Target, a TrmB family transcriptional regulator from Thermoproteota: MQTITRPGYATWYRSGVEQASMLAKANAARLKCILKCAFSLNEEEAHVLSYLITRGRGAIAKDIAEALGRNPEVVRRALRGLHAKSLVVRRPYPLRRGGRAYFYEVPDHIVAALTEVCEKVGEVIELVNNNRNGGSRAG

Starting design, a 69-residue minibinder: QSEEELKEFMEAAEELAKELLERYPGFSLESLLSDEGFERFLSLAKAYMKARREGKEEEFLEQIKDIYQ

Modelled complex:
Amino acid sequence: MQTITRPGYATWYRSGVEQASMLAKANAARLKCILKCAFSLNEEEAHVLSYLITRGRGAIAKDIAEALGRNPEVVRRALRGLHAKSLVVRRPYPLRRGGRAYFYEVPDHIVAALTEVCEKVGEVIELVNNNRNGGSRAG
Amino acid sequence: QSEEELKEFMEAAEELAKELLERYPGFSLESLLSDEGFERFLSLAKAYMKARREGKEEEFLEQIKDIYQ
């Protein structure tokens, strides 16, 4: 018997980057804390990684530094640390006026794992908030 | 690898929360709503993960009981 299991049931998984981005925006301070503790990151590394996850797409160091209002050399050092820990990947990126930079992005499997963590944390927070309100909604 | 490290950390955090809820009436999940309570819990979860690796969970839980008395 040929079962037709439709891909539609799986489409709600396809936007893990979008889910991680939305959860990160809703809980940015907590995401940074999770990243520091789980991956033993310093403050700048956690800040840069959190930005890339919240942004939902990759960037070059110059644009990250501009967005965060940080010195580009500080951002480049953080990105090298993240790359050494396999938390970002990079590829050569030609600049409009010539020269080259690296384009950094968070690998999909890291995004997927962080999405799972953010969902679990969100579930706990919602459960606690509902219990504090005494479940005033009639069930 | 980073994915495995994240999973190990989350398992340690979940186990720590269950142990604290069972053992220490001063701990509640409500403490996780504040930034300070959340940060403290995650720092303890990291330390607990290291204790789990060494088989020292009971010693660790006894050492931190004054935090949640």

The site is mostly helical. One stretch of the target supplies Arg30, Cys33, Ile34, Cys37, Ala38 and Phe39. Another, from His109 to Asn133, presents a run of hydrophobic residues, including Val117, Val121, Val124 and Val128, bordered by charged ones such as Glu116, Lys120 and Arg132. Lys85, Ser86 and Leu87 lie at one end. The binder meets this surface with three helices. All structures and outcomes here are computed predictions, and no binding has been measured.

## Candidate 1: A13I

A13I, in binder helix 1, ranks far better than the starting design. Ala13 has no steady contact with the target, whereas Ile13 reaches target Val124. The pose also shifts: binder Met10 gains target Glu116 and Lys120, and binder Lys18 gains target Leu127, while a few contacts lapse, including the hydrogen bond from binder Ser2 to the backbone of target Lys85. The larger aliphatic side chain probably fills space beside the target's valines, though the gain may owe as much to the new pose. A13I becomes the running best.

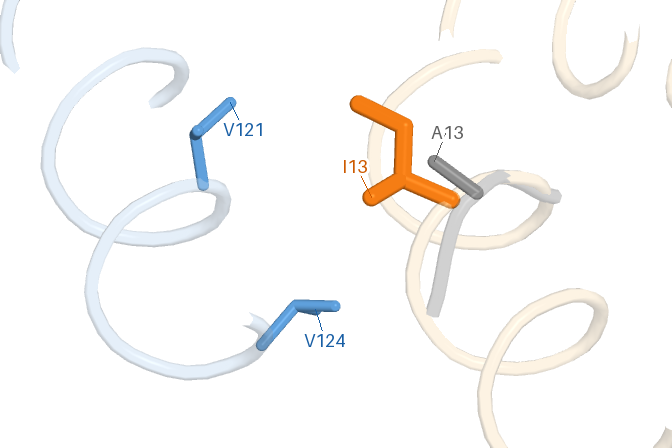
A13I near target Val121 and Val124, with the old binder laid onto the new pose, the old side chain gray, the new one orange and target residues blue. Only one of the repeated predictions is pictured each time, with dashes for its possible hydrogen bonds; the discussion ignores those that don't recur across predictions.

## Candidate 2: F9M

With F9M in helix 1, the design is a far poorer predicted binder. Phe9 rests against target Cys37, Ala38 and Val117, bridging the two main stretches of the site, and the methionine variant cannot be placed with confidence. A flexible chain is probably a poor substitute for the broad, rigid ring. Phe9 stays.

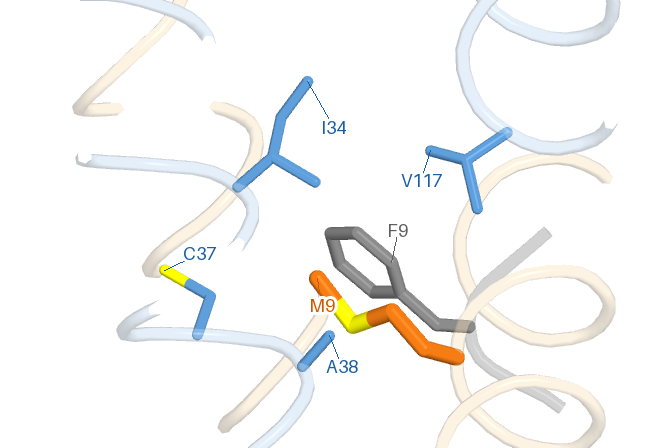
F9M with target Ile34, Cys37, Ala38 and Val117.

## Candidate 3: I13F

The helix 1 swap I13F ranks far worse than the running best. Ile13 contacts target Val124, but phenylalanine leaves the complex without a reliable pose. Taken with alanine, this suggests a size window in which isoleucine fits and an aromatic ring is too bulky. Ile13 is retained.

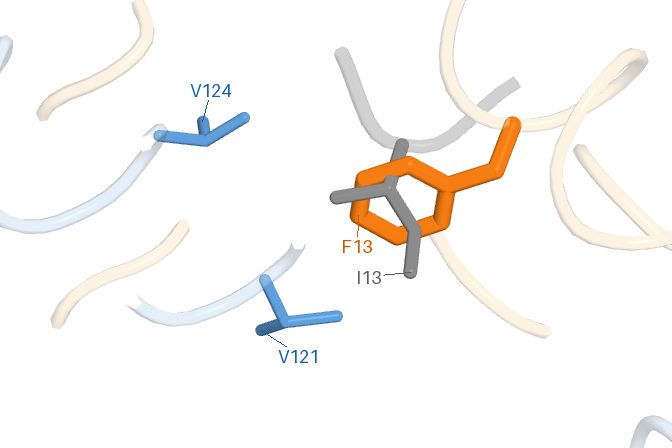
I13F beside target Val121 and Val124.

## Candidate 4: M10K

M10K, also in helix 1, is predicted to strengthen binding. Like methionine, lysine lies along target Glu116, Val117 and Lys120, and it adds a salt bridge to Glu116. That charge pair, made without giving up the packing, is the likely benefit. Binder Ser2 recovers its hydrogen bond and binder Glu3 meets target His109, although binder Ile13 loses its contact with target Val124. The running best is now M10K+A13I.

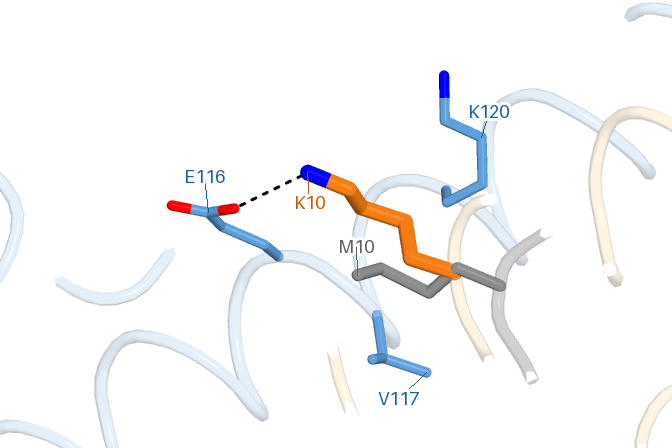
M10K with target Glu116, Val117 and Lys120.

## Candidate 5: L32E

In helix 2, L32E is predicted to weaken binding greatly. Leu32 nestles against target Val124, Ile125 and Val128, while its backbone hydrogen-bonds to target Arg30. Glu32 gives up these contacts and only grazes Arg30. A carboxylate is presumably too costly to bury in this hydrophobic patch, even with an arginine nearby. The swap is dropped.

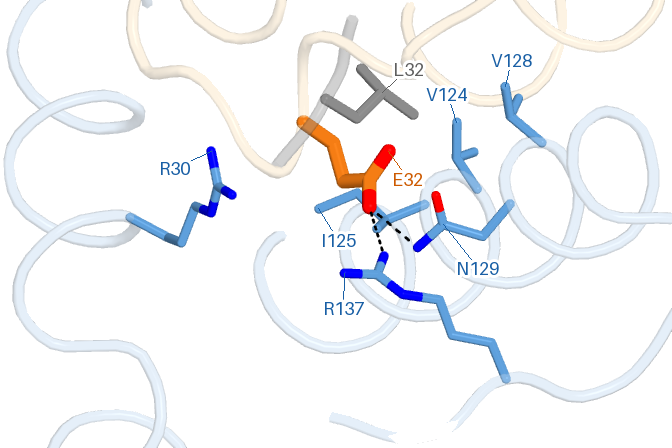
L32E among target Arg30, Val124, Ile125 and Val128.

## Candidate 6: L42E

L42E, in helix 3, ranks far worse. Leu42 covers target Cys33, Ile34 and Cys37, and with glutamate there is no dependable pose. These largely nonpolar residues offer a negative charge no partner, which may explain the loss. The running best stands.

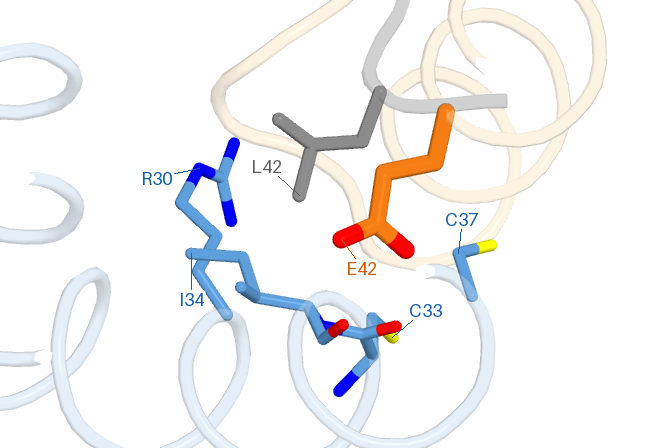
L42E with target Arg30, Cys33, Ile34 and Cys37.

## Candidate 7: L42Y

L42Y, at the same position, gives a far poorer predicted binder. Leucine's fit against target Cys33, Ile34 and Cys37 again gives way to an uncertain placement. Tyrosine is uncharged, so size and shape seem to matter here as well as charge. Leu42 stays.

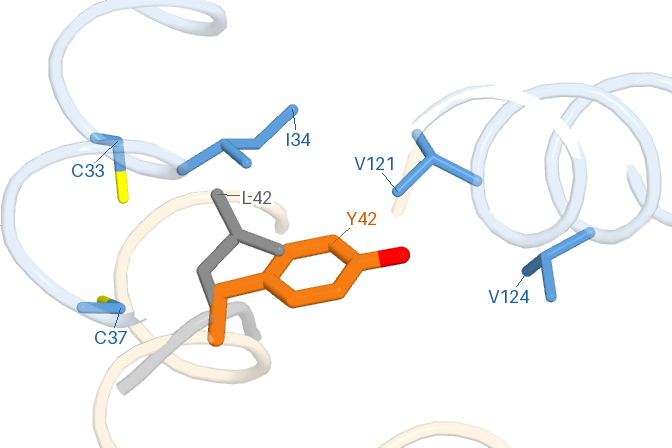
L42Y with target Cys33, Ile34, Cys37, Val121 and Val124.

## Candidate 8: E14W

E14W, in helix 1, leaves the ranking about the same. Glu14 forms a salt bridge with target Lys120, while Trp14 spreads over target Lys120, Glu123, Val124 and Leu127. Binder Lys18 loses its own contact with Leu127. The wider coverage may simply offset the lost interactions, and the swap is not carried forward.

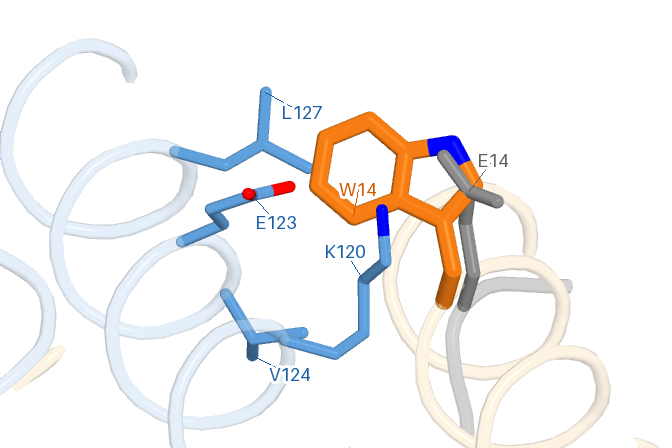
E14W alongside target Lys120, Glu123, Val124 and Leu127.

## Candidate 9: A17M

Predicted binding weakens sharply with A17M in helix 1. Both side chains touch target Val124, but with methionine, binder Lys18 loses target Leu127, and binder Leu21 loses target Leu127 and Val128. Helix 2 picks up some contacts, apparently too little to compensate. The longer side chain may wedge this part of helix 1 away from the target. Ala17 remains.

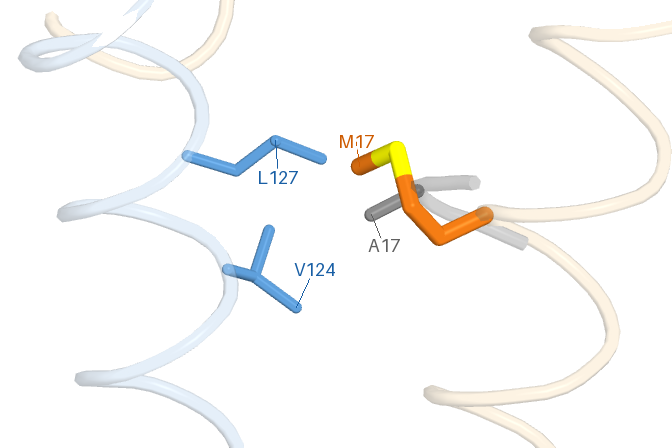
A17M near target Val124 and Leu127.

## Candidate 10: S2P

S2P, at the start of helix 1, makes a better predicted binder. Ser2 touches target Phe39 and hydrogen-bonds to the backbone of target Lys85. Pro2 loses that bond but keeps Phe39 and adds target Ser86, Leu87 and Ile110. Proline is well tolerated in a helix's first turn, and its ring probably suits this mostly nonpolar corner. The running best becomes S2P+M10K+A13I.

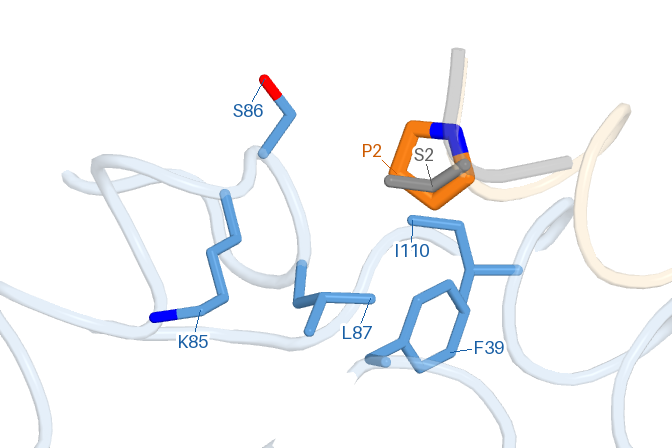
S2P with target Phe39, Lys85, Ser86, Leu87 and Ile110.

## Candidate 11: S28T

S28T, in the loop before helix 2, ranks about level with the running best. Serine and threonine both merely brush target Val128 and Arg132, so the extra methyl group appears to have little to act on. Ser28 is kept.

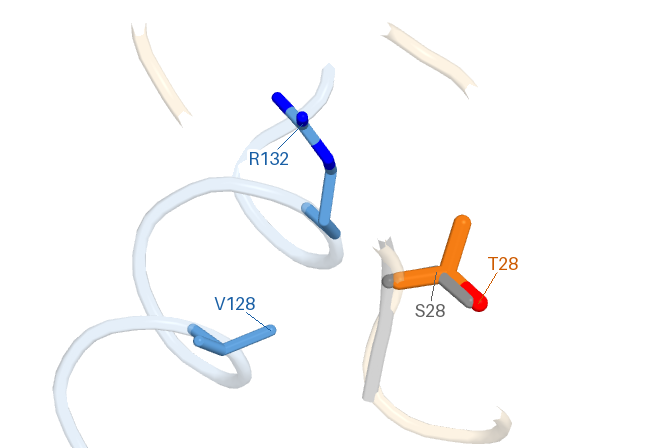
S28T near target Val128 and Arg132.

## Candidate 12: L21Q

Predicted binding is essentially unchanged by L21Q, late in helix 1. Leu21 contacts target Leu127, Val128, Asn131 and Arg132, with a backbone hydrogen bond to Arg132. Gln21 retains only Leu127 and Asn131. The contacts do not explain why these losses cost so little. The running best keeps leucine.

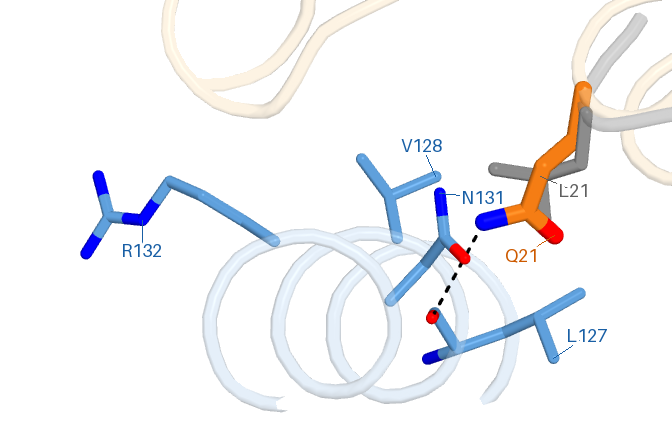
L21Q with target Leu127, Val128, Asn131 and Arg132.

## Candidate 13: L21I

L21I ranks about the same as the running best. Isoleucine preserves leucine's contacts with target Leu127, Val128 and Asn131 but loses those with Arg132. Together with the glutamine result, this suggests a tolerant position whose link to Arg132 is dispensable. The swap is not adopted.

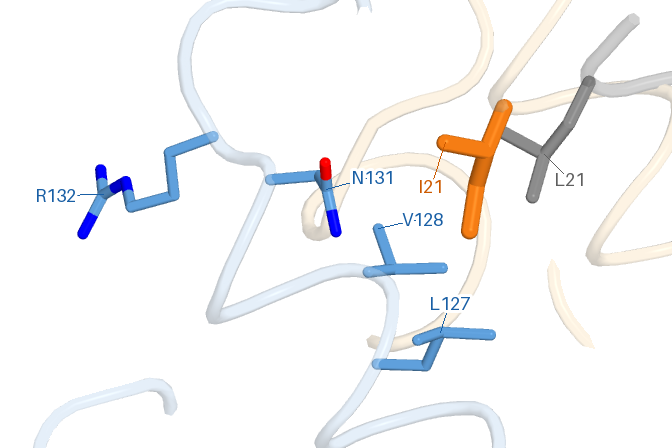
L21I beside target Leu127, Val128, Asn131 and Arg132.

## Candidate 14: L42R

Back in helix 3, L42R ranks far worse. Arginine still reaches leucine's partners, target Cys33, Ile34 and Cys37, and adds a hydrogen bond to the Cys33 backbone. Elsewhere, binder Lys10 loses target Val117 and binder Leu21 loses target Arg132. The new bond probably cannot repay the cost of putting a long, charged group on a nonpolar patch. Leu42 is retained.

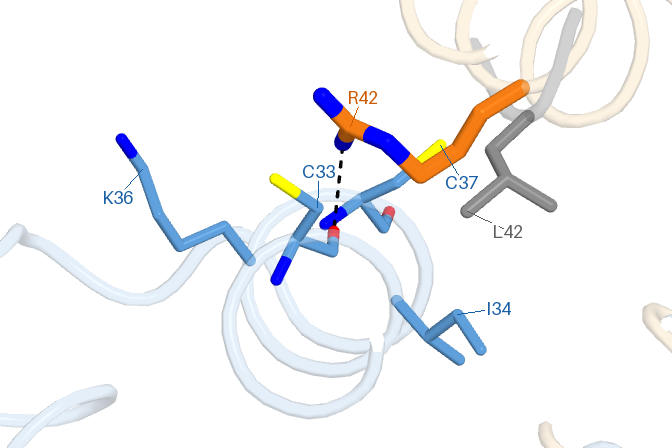
L42R with target Cys33, Ile34, Lys36 and Cys37.

## Candidate 15: L6W

L6W, in helix 1, yields a poorer predicted binder. Leu6 sits among target Phe39, Ala113, Leu114 and Val117. Trp6 loses Leu114 and adds target Ala38 and Glu116, while binder Pro2 loses target Ser86 and Ile110. The indole likely sits less deeply and unsettles the start of the helix. Leu6 stays.

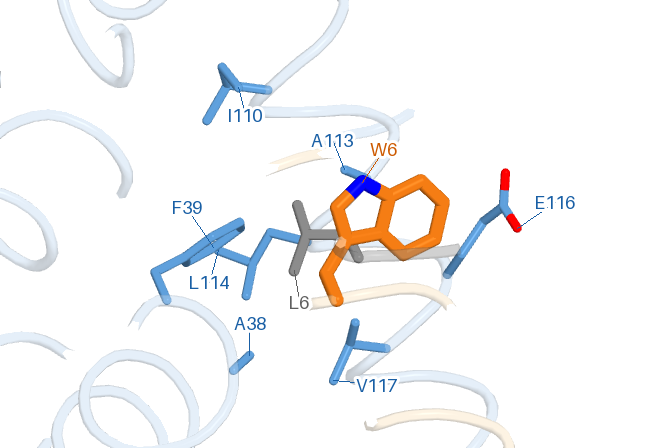
L6W among target Ala38, Phe39, Ala113, Leu114, Glu116 and Val117.

## Candidate 16: L29A

The helix 2 swap L29A makes no clear difference to the ranking. Leucine and alanine both contact target Asn129, which suggests that the rest of the leucine side chain contributes little in this pose. The running best is unchanged.

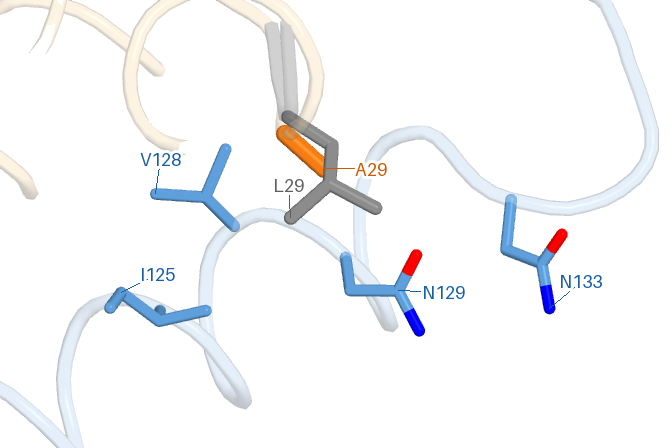
L29A near target Ile125, Val128, Asn129 and Asn133.

## Candidate 17: L42P

L42P is predicted to weaken binding. Proline keeps leucine's contacts with target Cys33 and Cys37 but misses Ile34, and the backbones of binder Leu32 and Leu33 lose their hydrogen bonds to target Arg30. Proline may distort helix 3, although being compact and nonpolar could explain why it costs less than glutamate, tyrosine or arginine. The swap is discarded.

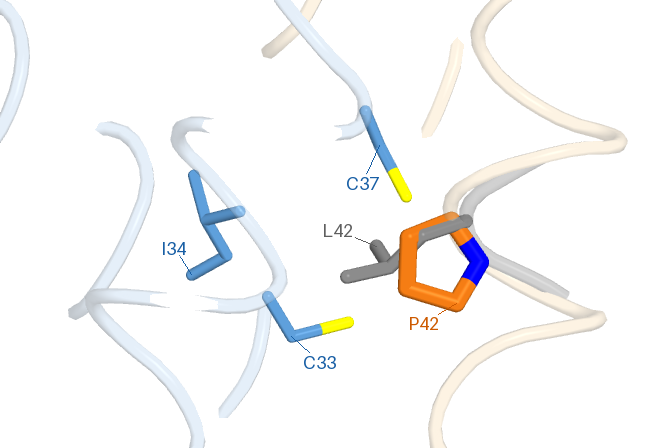
L42P with target Cys33, Ile34 and Cys37.

## Candidate 18: A17M

A17M, now made with Pro2 in place, again ranks far worse. Met17 keeps alanine's contact with target Val124, but binder Lys18 and Leu21 once more lose target Leu127, and Leu21 also loses target Val128. The repeated pattern supports the idea that helix 1 needs a small residue here to lie close to the target. Ala17 stays.

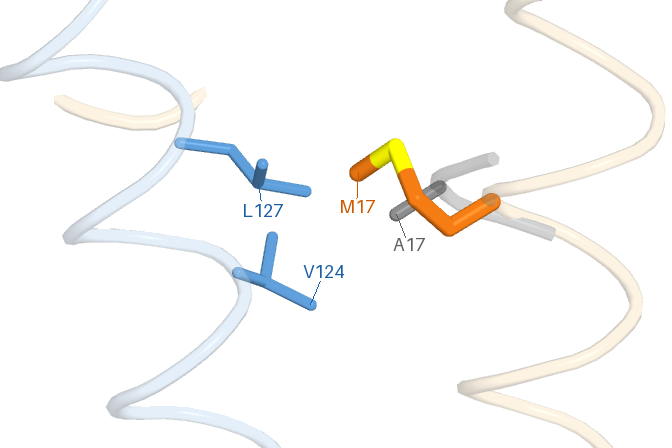
A17M beside target Val124 and Leu127.

## The final design

The overall best is S2P+M10K+A13I, which ranks far better than the start and has a confidently predicted interface.

Final sequence: QPEEELKEFKEAIEELAKELLERYPGFSLESLLSDEGFERFLSLAKAYMKARREGKEEEFLEQIKDIYQ

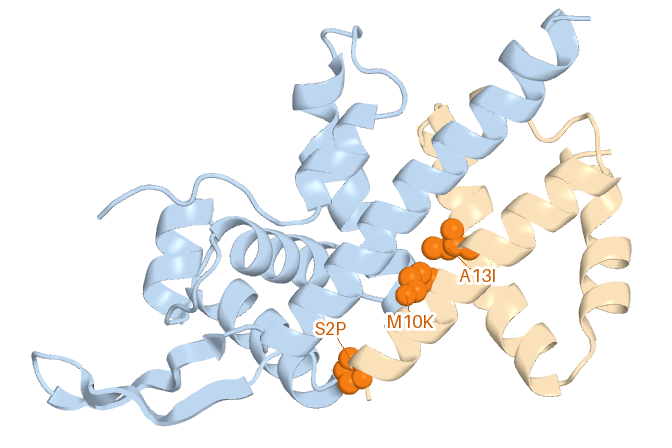
The whole final complex, with the target pale blue, the binder pale orange and the side chains changed by S2P+M10K+A13I as orange spheres.

## What this target wants

The predictions favor a hydrophobic interface built from closely fitted side chains. Binder Phe9 bridges target Ala38 and Val117, binder Leu32 covers target Val124, Ile125 and Val128, and binder Leu42 covers target Cys33, Ile34 and Cys37. Binder Phe38 also spans both stretches of the site, but no swap tests it.

Along binder helix 1, the favored residues are leucine at 6, alanine at 17 and isoleucine at 13, although Ile13 has no steady target contact in the final pose and may act indirectly. Proline at 2 suits the corner by target Leu87 and Ile110, and lysine at 10 pairs with target Glu116. Binder positions 14, 21, 28 and 29 tolerate the swaps tried without improving.

The predictions argue against charge at binder positions 32 and 42, extra bulk at 6, 13, 17 and 42, loss of the ring at 9, and proline at 42 within helix 3. Added contacts alone do not make a better predicted binder: a new side chain also appears to need the size and polarity that suit its patch of the target.